# Tuning an antibody against ClpS

The target is the bacterial ATP-dependent Clp protease adapter protein ClpS: MSQNDQQGDVATQKKSKTKAQKPRLFKVIFHNDDYTTMEFVVRALEVIFNKSPAEATQIMLRIHKRGQGVAGVYSREVAETKVHQTKEWARQEGHPLMVTMEPE

The starting antibody Fv, numbered sequentially along each chain: VH: QVQLLQSGAELVRPGSSVKISCKASGYSLKFSYIHWVKQRPGQGLEWIGQIFVVEGDTHYNGNFRDKATLTADKSSSTAYMHLSSLTSEDSAVYFCARGVFSPGALSYWGQGTLVTVSA VL: DIQMTQSPASLSVSVGETVTITCRASENIDNKLIWYQQKQGKSPQLLVYAADKLADGVPSRFSGSGSGTQYSLKINSLQSEDFGSYYCQHFKNGHLTFGAGTKLEIK

Modelled complex:
Amino acid sequence: MSQNDQQGDVATQKKSKTKAQKPRLFKVIFHNDDYTTMEFVVRALEVIFNKSPAEATQIMLRIHKRGQGVAGVYSREVAETKVHQTKEWARQEGHPLMVTMEPE
Amino acid sequence: QVQLLQSGAELVRPGSSVKISCKASGYSLKFSYIHWVKQRPGQGLEWIGQIFVVEGDTHYNGNFRDKATLTADKSSSTAYMHLSSLTSEDSAVYFCARGVFSPGALSYWGQGTLVTVSA
Amino acid sequence: DIQMTQSPASLSVSVGETVTITCRASENIDNKLIWYQQKQGKSPQLLVYAADKLADGVPSRFSGSGSGTQYSLKINSLQSEDFGSYYCQHFKNGHLTFGAGTKLEIK
Repeated sequence: MSQNDQQGDVATQKKSKTKAQKPRLFKVIFHNDDYTTMEFVVRALEVIFNKSPAEATQIMLRIHKRGQGVAGVYSREVAETKVHQTKEWARQEGHPLMVTMEPE
Repeated sequence: QVQLLQSGAELVRPGSSVKISCKASGYSLKFSYIHWVKQRPGQGLEWIGQIFVVEGDTHYNGNFRDKATLTADKSSSTAYMHLSSLTSEDSAVYFCARGVFSPGALSYWGQGTLVTVSA
Repeated sequence: DIQMTQSPASLSVSVGETVTITCRASENIDNKLIWYQQKQGKSPQLLVYAADKLADGVPSRFSGSGSGTQYSLKINSLQSEDFGSYYCQHFKNGHLTFGAGTKLEIK
């Protein structure tokens, strides 16, 4: 069996078969401020990030006490959408909530 | 209209204690800091302390640390202040208050509870 | 502890006059200053927060100003319903401190 037949085809097939294409995940991060209400943060976590009431409360308390908290981890496109939706809703309700995303 | 409703006036003897309630009407206190404020007749406002209702965490004015105990029941949306070892100096109106939009800014106030300590 | 020195302690004024009440902090409080109005026999009501922001429903004749250690509440063209007591307040690290108050009376 020729090494030339195996080098190109085996390497290509090995990369395509054994190398999983995993999406890069992004953390969506809420940042504490002095004006956004805790009630809004909990509602946003429940409605936009699909958190249970208990989970939303714990994330909100983390944001309040530690200065920031992770709302969720998603693919890039999903994270971008959730950041945009959260900011838009916050501004409509008069909240200066800062929402960012970064690689996990 | 959102209101804080306080328990009624108390007439008590020196050395006794009293517990004042503050119940939200029209909204939950769960995610609120509830503050308590003392006002003697003809005098100014004096901050007693605060409680974060969901966790029960408290912070007191040092002048009241041995006088007042703040508690809350998040399920009934009610905050409480217990005043102990009452003297005539404790005769005052006591208010509860809640901030909504800005830290430290008390947007909603209860109607006040008159406590009279009389021999 | 931050001390709040509020002045004057009282004012006797007429409807239509302009009034200025001052509040001086013992150190820089970075615009974390609040003003309340208390009418006789009533609970305090929020007027101004963050030094210069009017609370909802407060008439535009009220204004707050100042920075650092010096803050003011101004009432333009005083109305009969504006008489009562006024308190400044600062907060820091969950601790609230009130000024001694200013009683605004009809001349």

Every structure and outcome here reflects a computer model's view of the interface, with nothing measured in a lab.

## CDR-H3 and the target's D34 loop

Step 1 pairs heavy-chain H:F101N with light-chain L:N31G. H:F101 only grazes D34 and Y35 (residues without a prefix are the target's), and L:N31 has no lasting contact. Predicted binding is improved, and this design becomes the reference, the best so far. H:N101 grazes the same residues and L:G31 stays out of contact, so the contacts don't explain the gain or say which swap earns it.

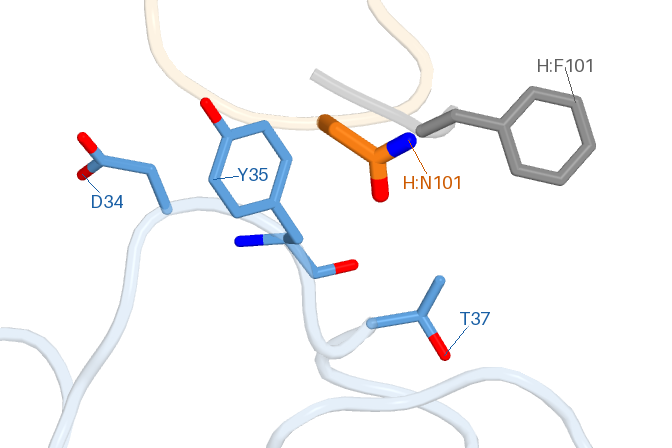
H:F101N beside D34, Y35 and T37, with the old side chain in gray, the new one in orange and target residues in blue. In every panel, a dashed line is a polar contact in that particular model; the text follows the consensus of the predictions, so the two can differ.

Step 2 tries H:N101L and H:S102G. H:N101 brushes D34 and Y35, while H:S102 shares a backbone hydrogen bond with D34. The pair is expected to reduce affinity sharply, and the model cannot place the antibody reliably. Glycine keeps the atoms for that bond but may make the loop too flexible, though the leucine could equally be responsible.

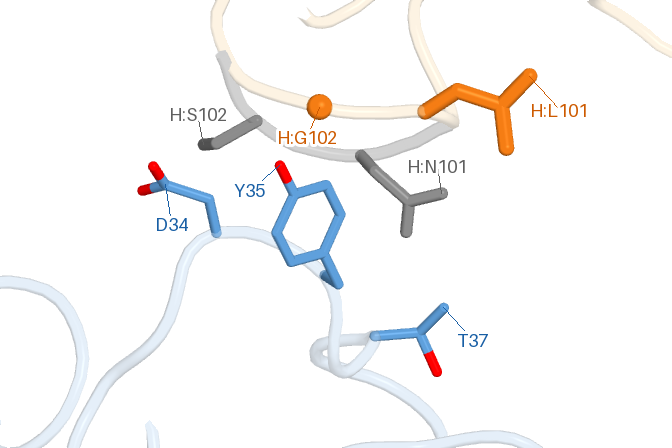
H:S102G and H:N101L overlaid on the reference pose, near D34, Y35 and T37.

## Around the target's helices

Step 3 combines H:Y33H and H:V100A. In CDR-H1, H:Y33 rests against the helical residues M38 and H64 and hydrogen-bonds to the latter. H:V100 just reaches T37. This variant is far inferior by the score, with no dependable binding mode. Both side chains shrink, and histidine may be too short to do the tyrosine's job.

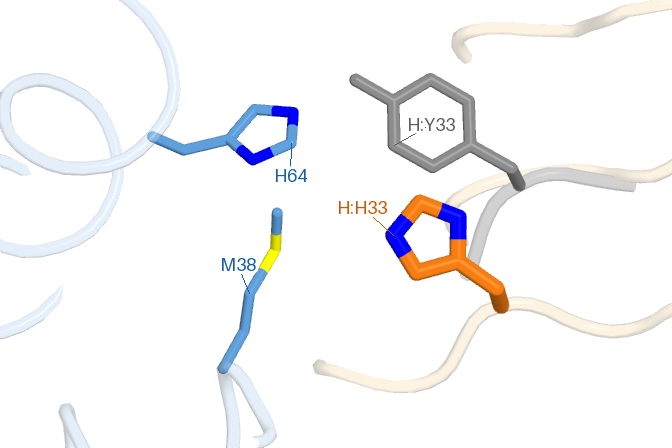
H:Y33H with M38 and H64.

Step 4 is a single swap in CDR-H2, H:F52W, where the phenylalanine lies against M38 and L61. Predicted binding is greatly reduced, and the docking becomes uncertain. Tryptophan is still aromatic and largely hydrophobic, so the likely problem is that its bigger ring doesn't fit here.

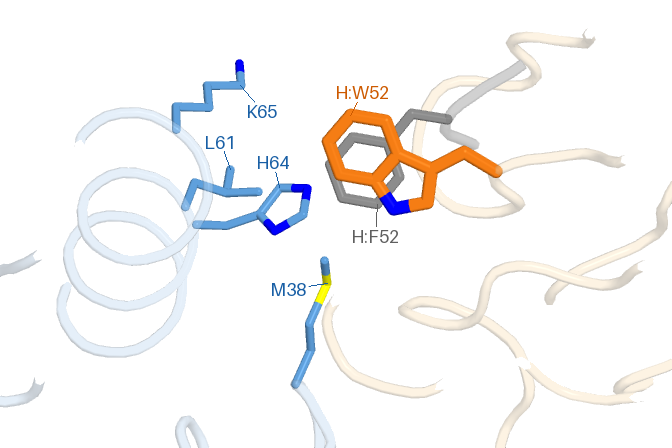
H:F52W among M38, L61, H64 and K65.

In step 5, H:R98H comes with L:K32Y. H:R98 forms a salt bridge with E39, and L:K32 sits at the fringe of D34. Together they are expected to reduce affinity substantially, and no convincing complex emerges. Each swap takes a positive charge away from an acidic target residue, which plausibly weakens the attraction.

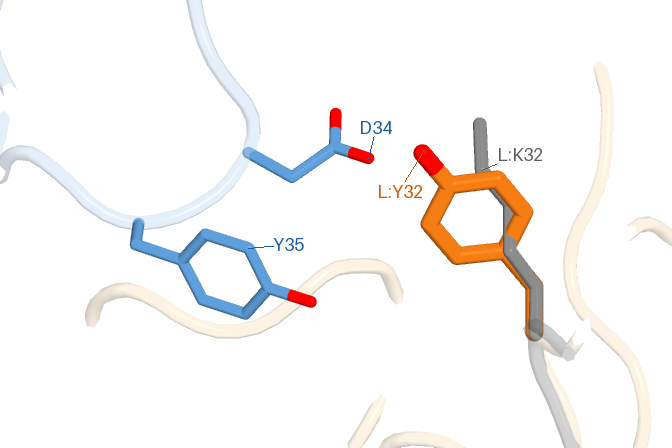
L:K32Y overlaid on the reference pose, next to D34 and Y35.

## CDR-H3 and its CDR-H1 neighbors

Step 6 makes H:S102D alone, at the serine whose backbone bonds to D34. Predicted binding is essentially unchanged, and the reference keeps serine. The bond survives even though two negative charges now sit close together, which suggests the main chain matters more here than the side chain.

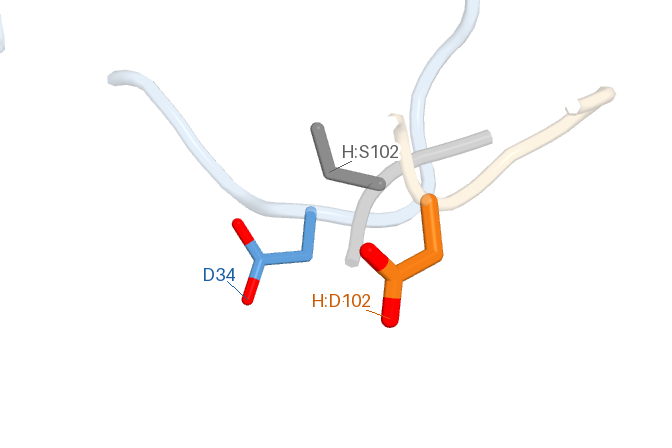
H:S102D beside D34.

Step 7 brings H:Y33W and H:R98N, replacing the tyrosine against M38 and H64 and the arginine paired with E39. The result is much inferior by the score and has no trustworthy pose. Tryptophan lacks the tyrosine's hydroxyl and asparagine cannot form a salt bridge, so either could account for the drop.

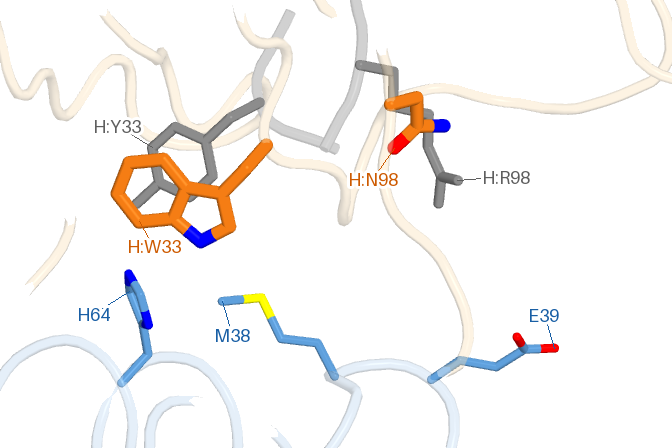
H:Y33W and H:R98N with M38, E39 and H64.

Step 8 tests H:F31L with H:N101M. H:F31 spreads across M38, E39, V42, T57 and M60, whereas H:N101 only skims D34 and Y35. Predicted binding is heavily reduced, and the model finds no settled arrangement. Leucine may cover this broad, mostly nonpolar patch less well than a flat ring, but the methionine's share is unknown.

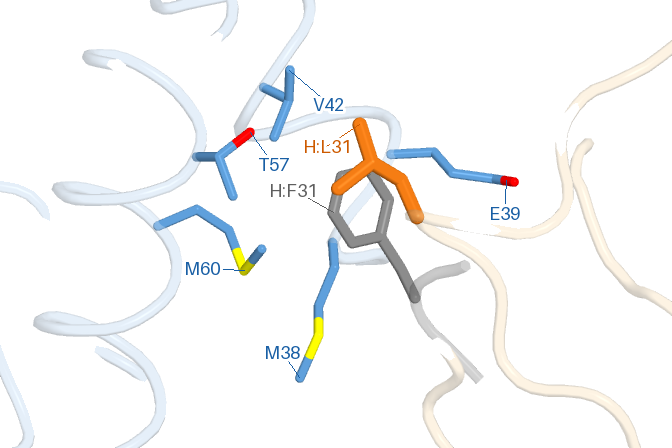
H:F31L facing M38, E39, V42, T57 and M60.

Step 9 is H:P103S, at a proline that leans on D34. This one swap is expected to enhance affinity greatly, and it joins the reference. H:S103 forms a backbone hydrogen bond with D34 and nestles against D34 and Y35. H:N101 also settles onto D34, although the H:D57 salt bridge to K65 is lost. Proline has a constrained backbone and no amide hydrogen to donate, so replacing it probably lets CDR-H3 pair more closely with the target loop.

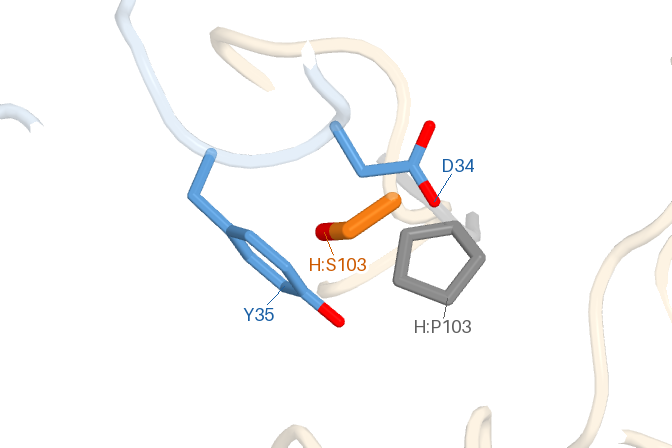
H:P103S with D34 and Y35.

Step 10 couples H:F31Y with H:S103D. H:F31 now touches V42, T57 and M60, and H:S103 holds its new place on D34 and Y35. The variant is inferior by the score and is set aside. Yet H:Y31 adds contact with M38 and E39 and hydrogen-bonds to T57, H:D103 keeps the serine's contacts, and the H:D57 bridge returns. The contacts don't explain the decline, though an aspartate pressed against D34 might carry an electrostatic cost.

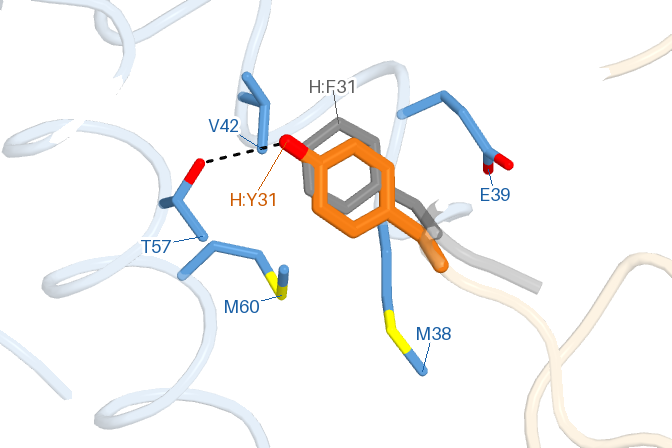
H:F31Y facing M38, E39, V42, T57 and M60.

## From Y35 across to K65

Step 11 introduces H:V100P and the framework swap L:Y49F. H:V100 sits against T37 and makes a backbone hydrogen bond with M38, while L:Y49 contacts Y35. Predicted binding is about the same, so neither is kept. The proline loses the bond and only brushes T37, L:F49 has no consistent contact, and H:S103 no longer presses on D34. These contacts may be secondary, since losing them costs no clear amount.

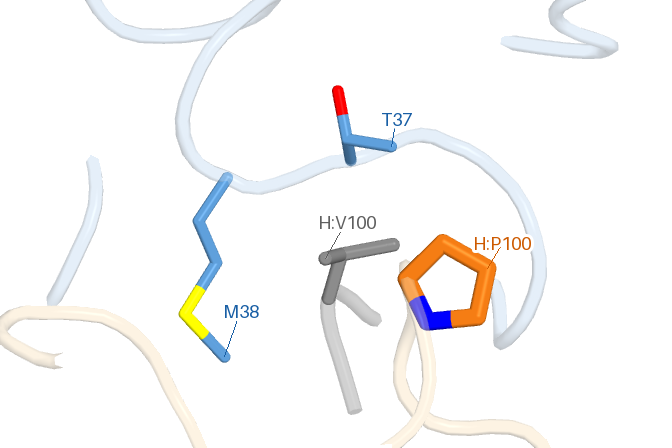
H:V100P next to T37 and M38.

Step 12 makes H:F52Y and H:S102N. H:F52 touches M38, L61 and H64. H:S102 lies against D34, bonds to its backbone and also hydrogen-bonds to H64. A large reduction in affinity is expected, with the pose left in doubt. H:S102 accepted the similarly sized aspartate in an earlier reference, so suspicion leans toward the added hydroxyl at H:F52, where tryptophan also fared badly.

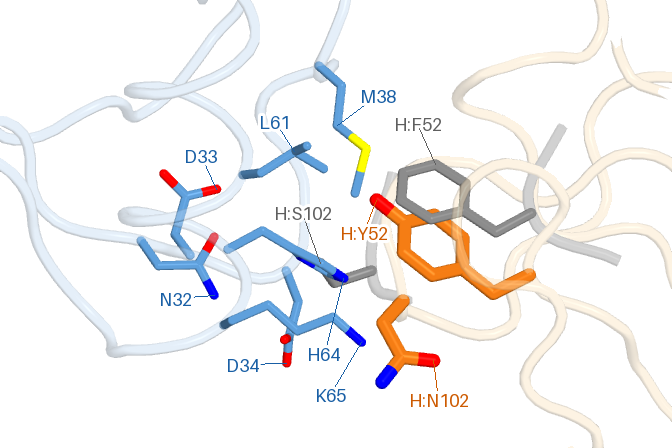
H:F52Y and H:S102N with N32, D33, D34, M38, L61, H64 and K65.

Step 13 tries H:Y33P and H:S103T, changing the ring that meets M38 and H64 and the serine bonded to D34. By the score it is far inferior, and the model cannot commit to a complex. Proline removes both ring and hydroxyl and may distort CDR-H1. Threonine's branch could also crowd the loop contact.

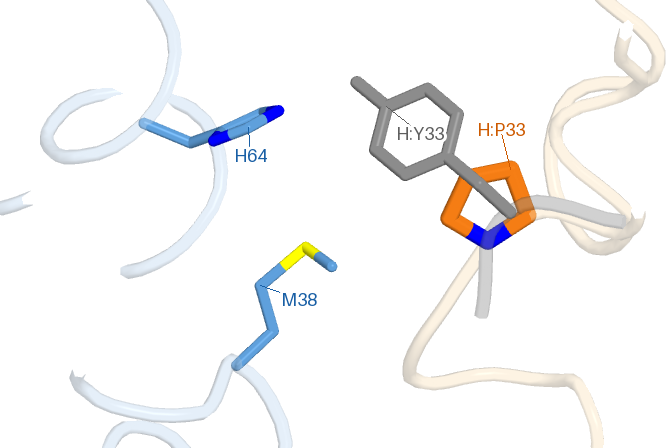
H:Y33P overlaid on the reference pose, near M38 and H64.

Step 14 installs neighboring histidines, H:N101H and H:S102H. H:N101 touches D34 and Y35 and hydrogen-bonds to the Y35 backbone, while H:S102 links D34 and H64. Predicted binding is effectively unchanged, and the reference stands. H:H101 bonds to the D34 backbone instead and extends to T37. H:H102 keeps the main-chain bond, adds another to D34 and rests against H64 without bonding to it. The H:D57 bridge reappears too. These positions seem to have room for larger polar side chains, which trade one set of contacts for another.

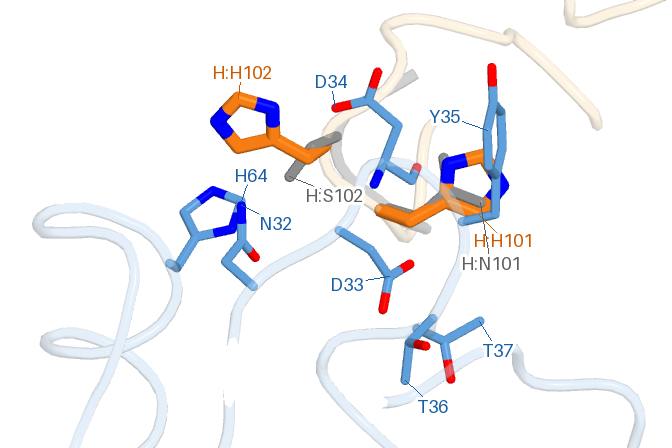
H:N101H and H:S102H with the loop from N32 to T37, and H64.

## CDR-H2 and CDR-H1 on the helical face

Step 15 pairs H:E55Q with H:V100N. H:E55 touches L61 and forms a salt bridge with K65, and H:V100 meets T37 and the M38 backbone. Predicted binding is strongly reduced, with no reliable docking to inspect. Glutamine gives up the charge, and asparagine puts a polar group where a nonpolar one sat. This step cannot tell the two effects apart.

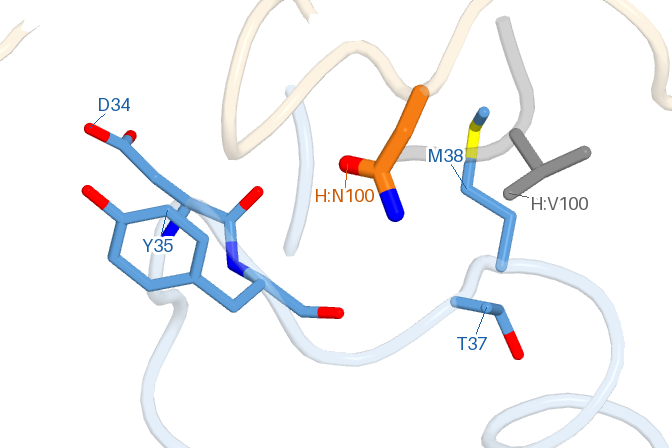
H:V100N overlaid on the reference pose, near D34, Y35, T37 and M38.

Step 16 combines H:F31Y with H:E55I. H:F31 covers V42, T57 and M60, and H:E55 contacts L61 and K65. The design is superior by the score, and both swaps enter the reference. H:Y31 reaches M38 and E39 as well and hydrogen-bonds to T57. H:I55 lies against L61, a natural hydrophobic partner, while H:D57 takes over pairing with K65. The H:E55 charge thus looks dispensable, which casts more suspicion on H:V100N in step 15. Since H:F31Y also featured in the decline at step 10, neither swap can claim this gain alone.

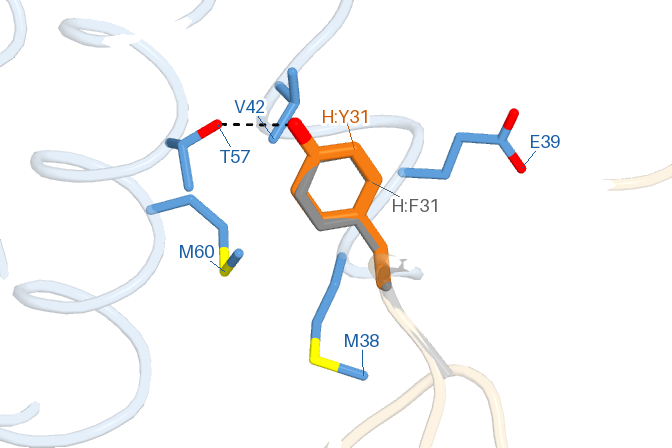
H:F31Y with M38, E39, V42, T57 and M60.

Step 17 makes H:Y31W and H:Y33Q. H:Y31 spans the patch from M38 to M60 and bonds to T57, while H:Y33 touches M38 and bonds to H64. The pair is expected to reduce affinity markedly and is dropped. H:W31 loses M38 and the T57 bond, H:Q33 only grazes M38 and H64, and H:F52 slips away from H64. The aromatic cluster appears to loosen as both hydroxyls go.

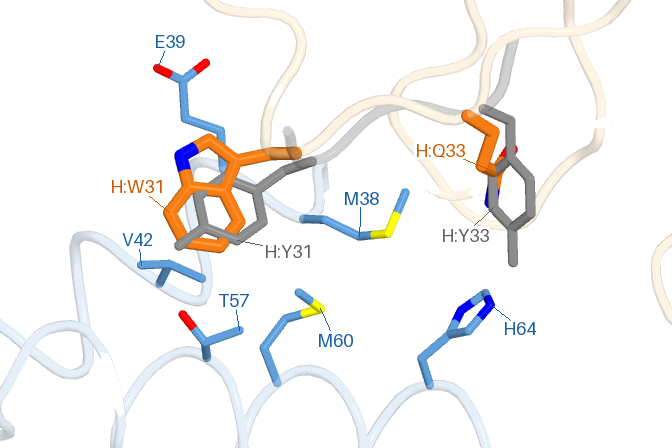
H:Y31W and H:Y33Q with M38, E39, V42, T57, M60 and H64.

## The whole interface

The best design overall comes from step 16 and carries H:F31Y, H:E55I, H:F101N, H:P103S and L:N31G. It has a confidently modelled interface and is far superior to the start by the score.

Its sequence is: VH: QVQLLQSGAELVRPGSSVKISCKASGYSLKYSYIHWVKQRPGQGLEWIGQIFVVIGDTHYNGNFRDKATLTADKSSSTAYMHLSSLTSEDSAVYFCARGVNSSGALSYWGQGTLVTVSA VL: DIQMTQSPASLSVSVGETVTITCRASENIDGKLIWYQQKQGKSPQLLVYAADKLADGVPSRFSGSGSGTQYSLKINSLQSEDFGSYYCQHFKNGHLTFGAGTKLEIK

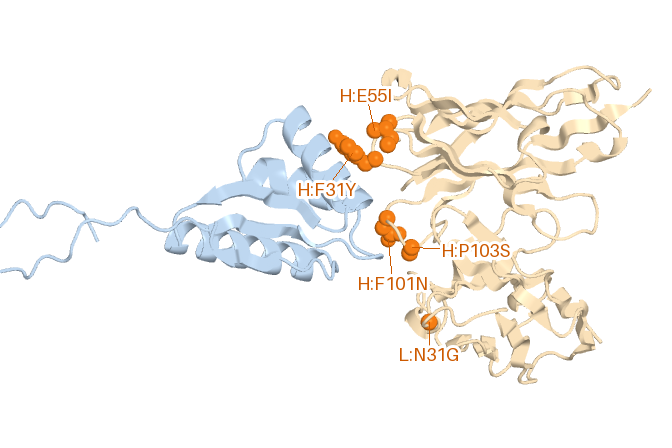
The final complex, with ClpS in pale blue, the antibody in pale orange and side chains that differ from the start as orange spheres.

On the ClpS helices, the predictions favor well-fitted aromatic rings: tyrosine or phenylalanine at H:31 over V42, T57 and M60, tyrosine at H:33 against M38 and H64, and phenylalanine at H:52 against M38 and L61. Isoleucine at H:55 suits L61, with aspartate at H:57 meeting K65.

Along D34 and Y35, they favor a CDR-H3 that can make backbone hydrogen bonds. Serine in place of proline at H:103 is the clearest single gain, while H:101 and H:102 accept several polar side chains. The light chain borders this loop, with L:K32 pairing with D34 and L:Y49 and L:A50 against Y35.

The predictions argue most directly against proline at H:103 and tryptophan at H:52. Replacing H:Y33 or H:R98, or putting leucine or tryptophan at H:31, asparagine at H:100 or aspartate at H:103, also looks risky, although those swaps were only tried in pairs.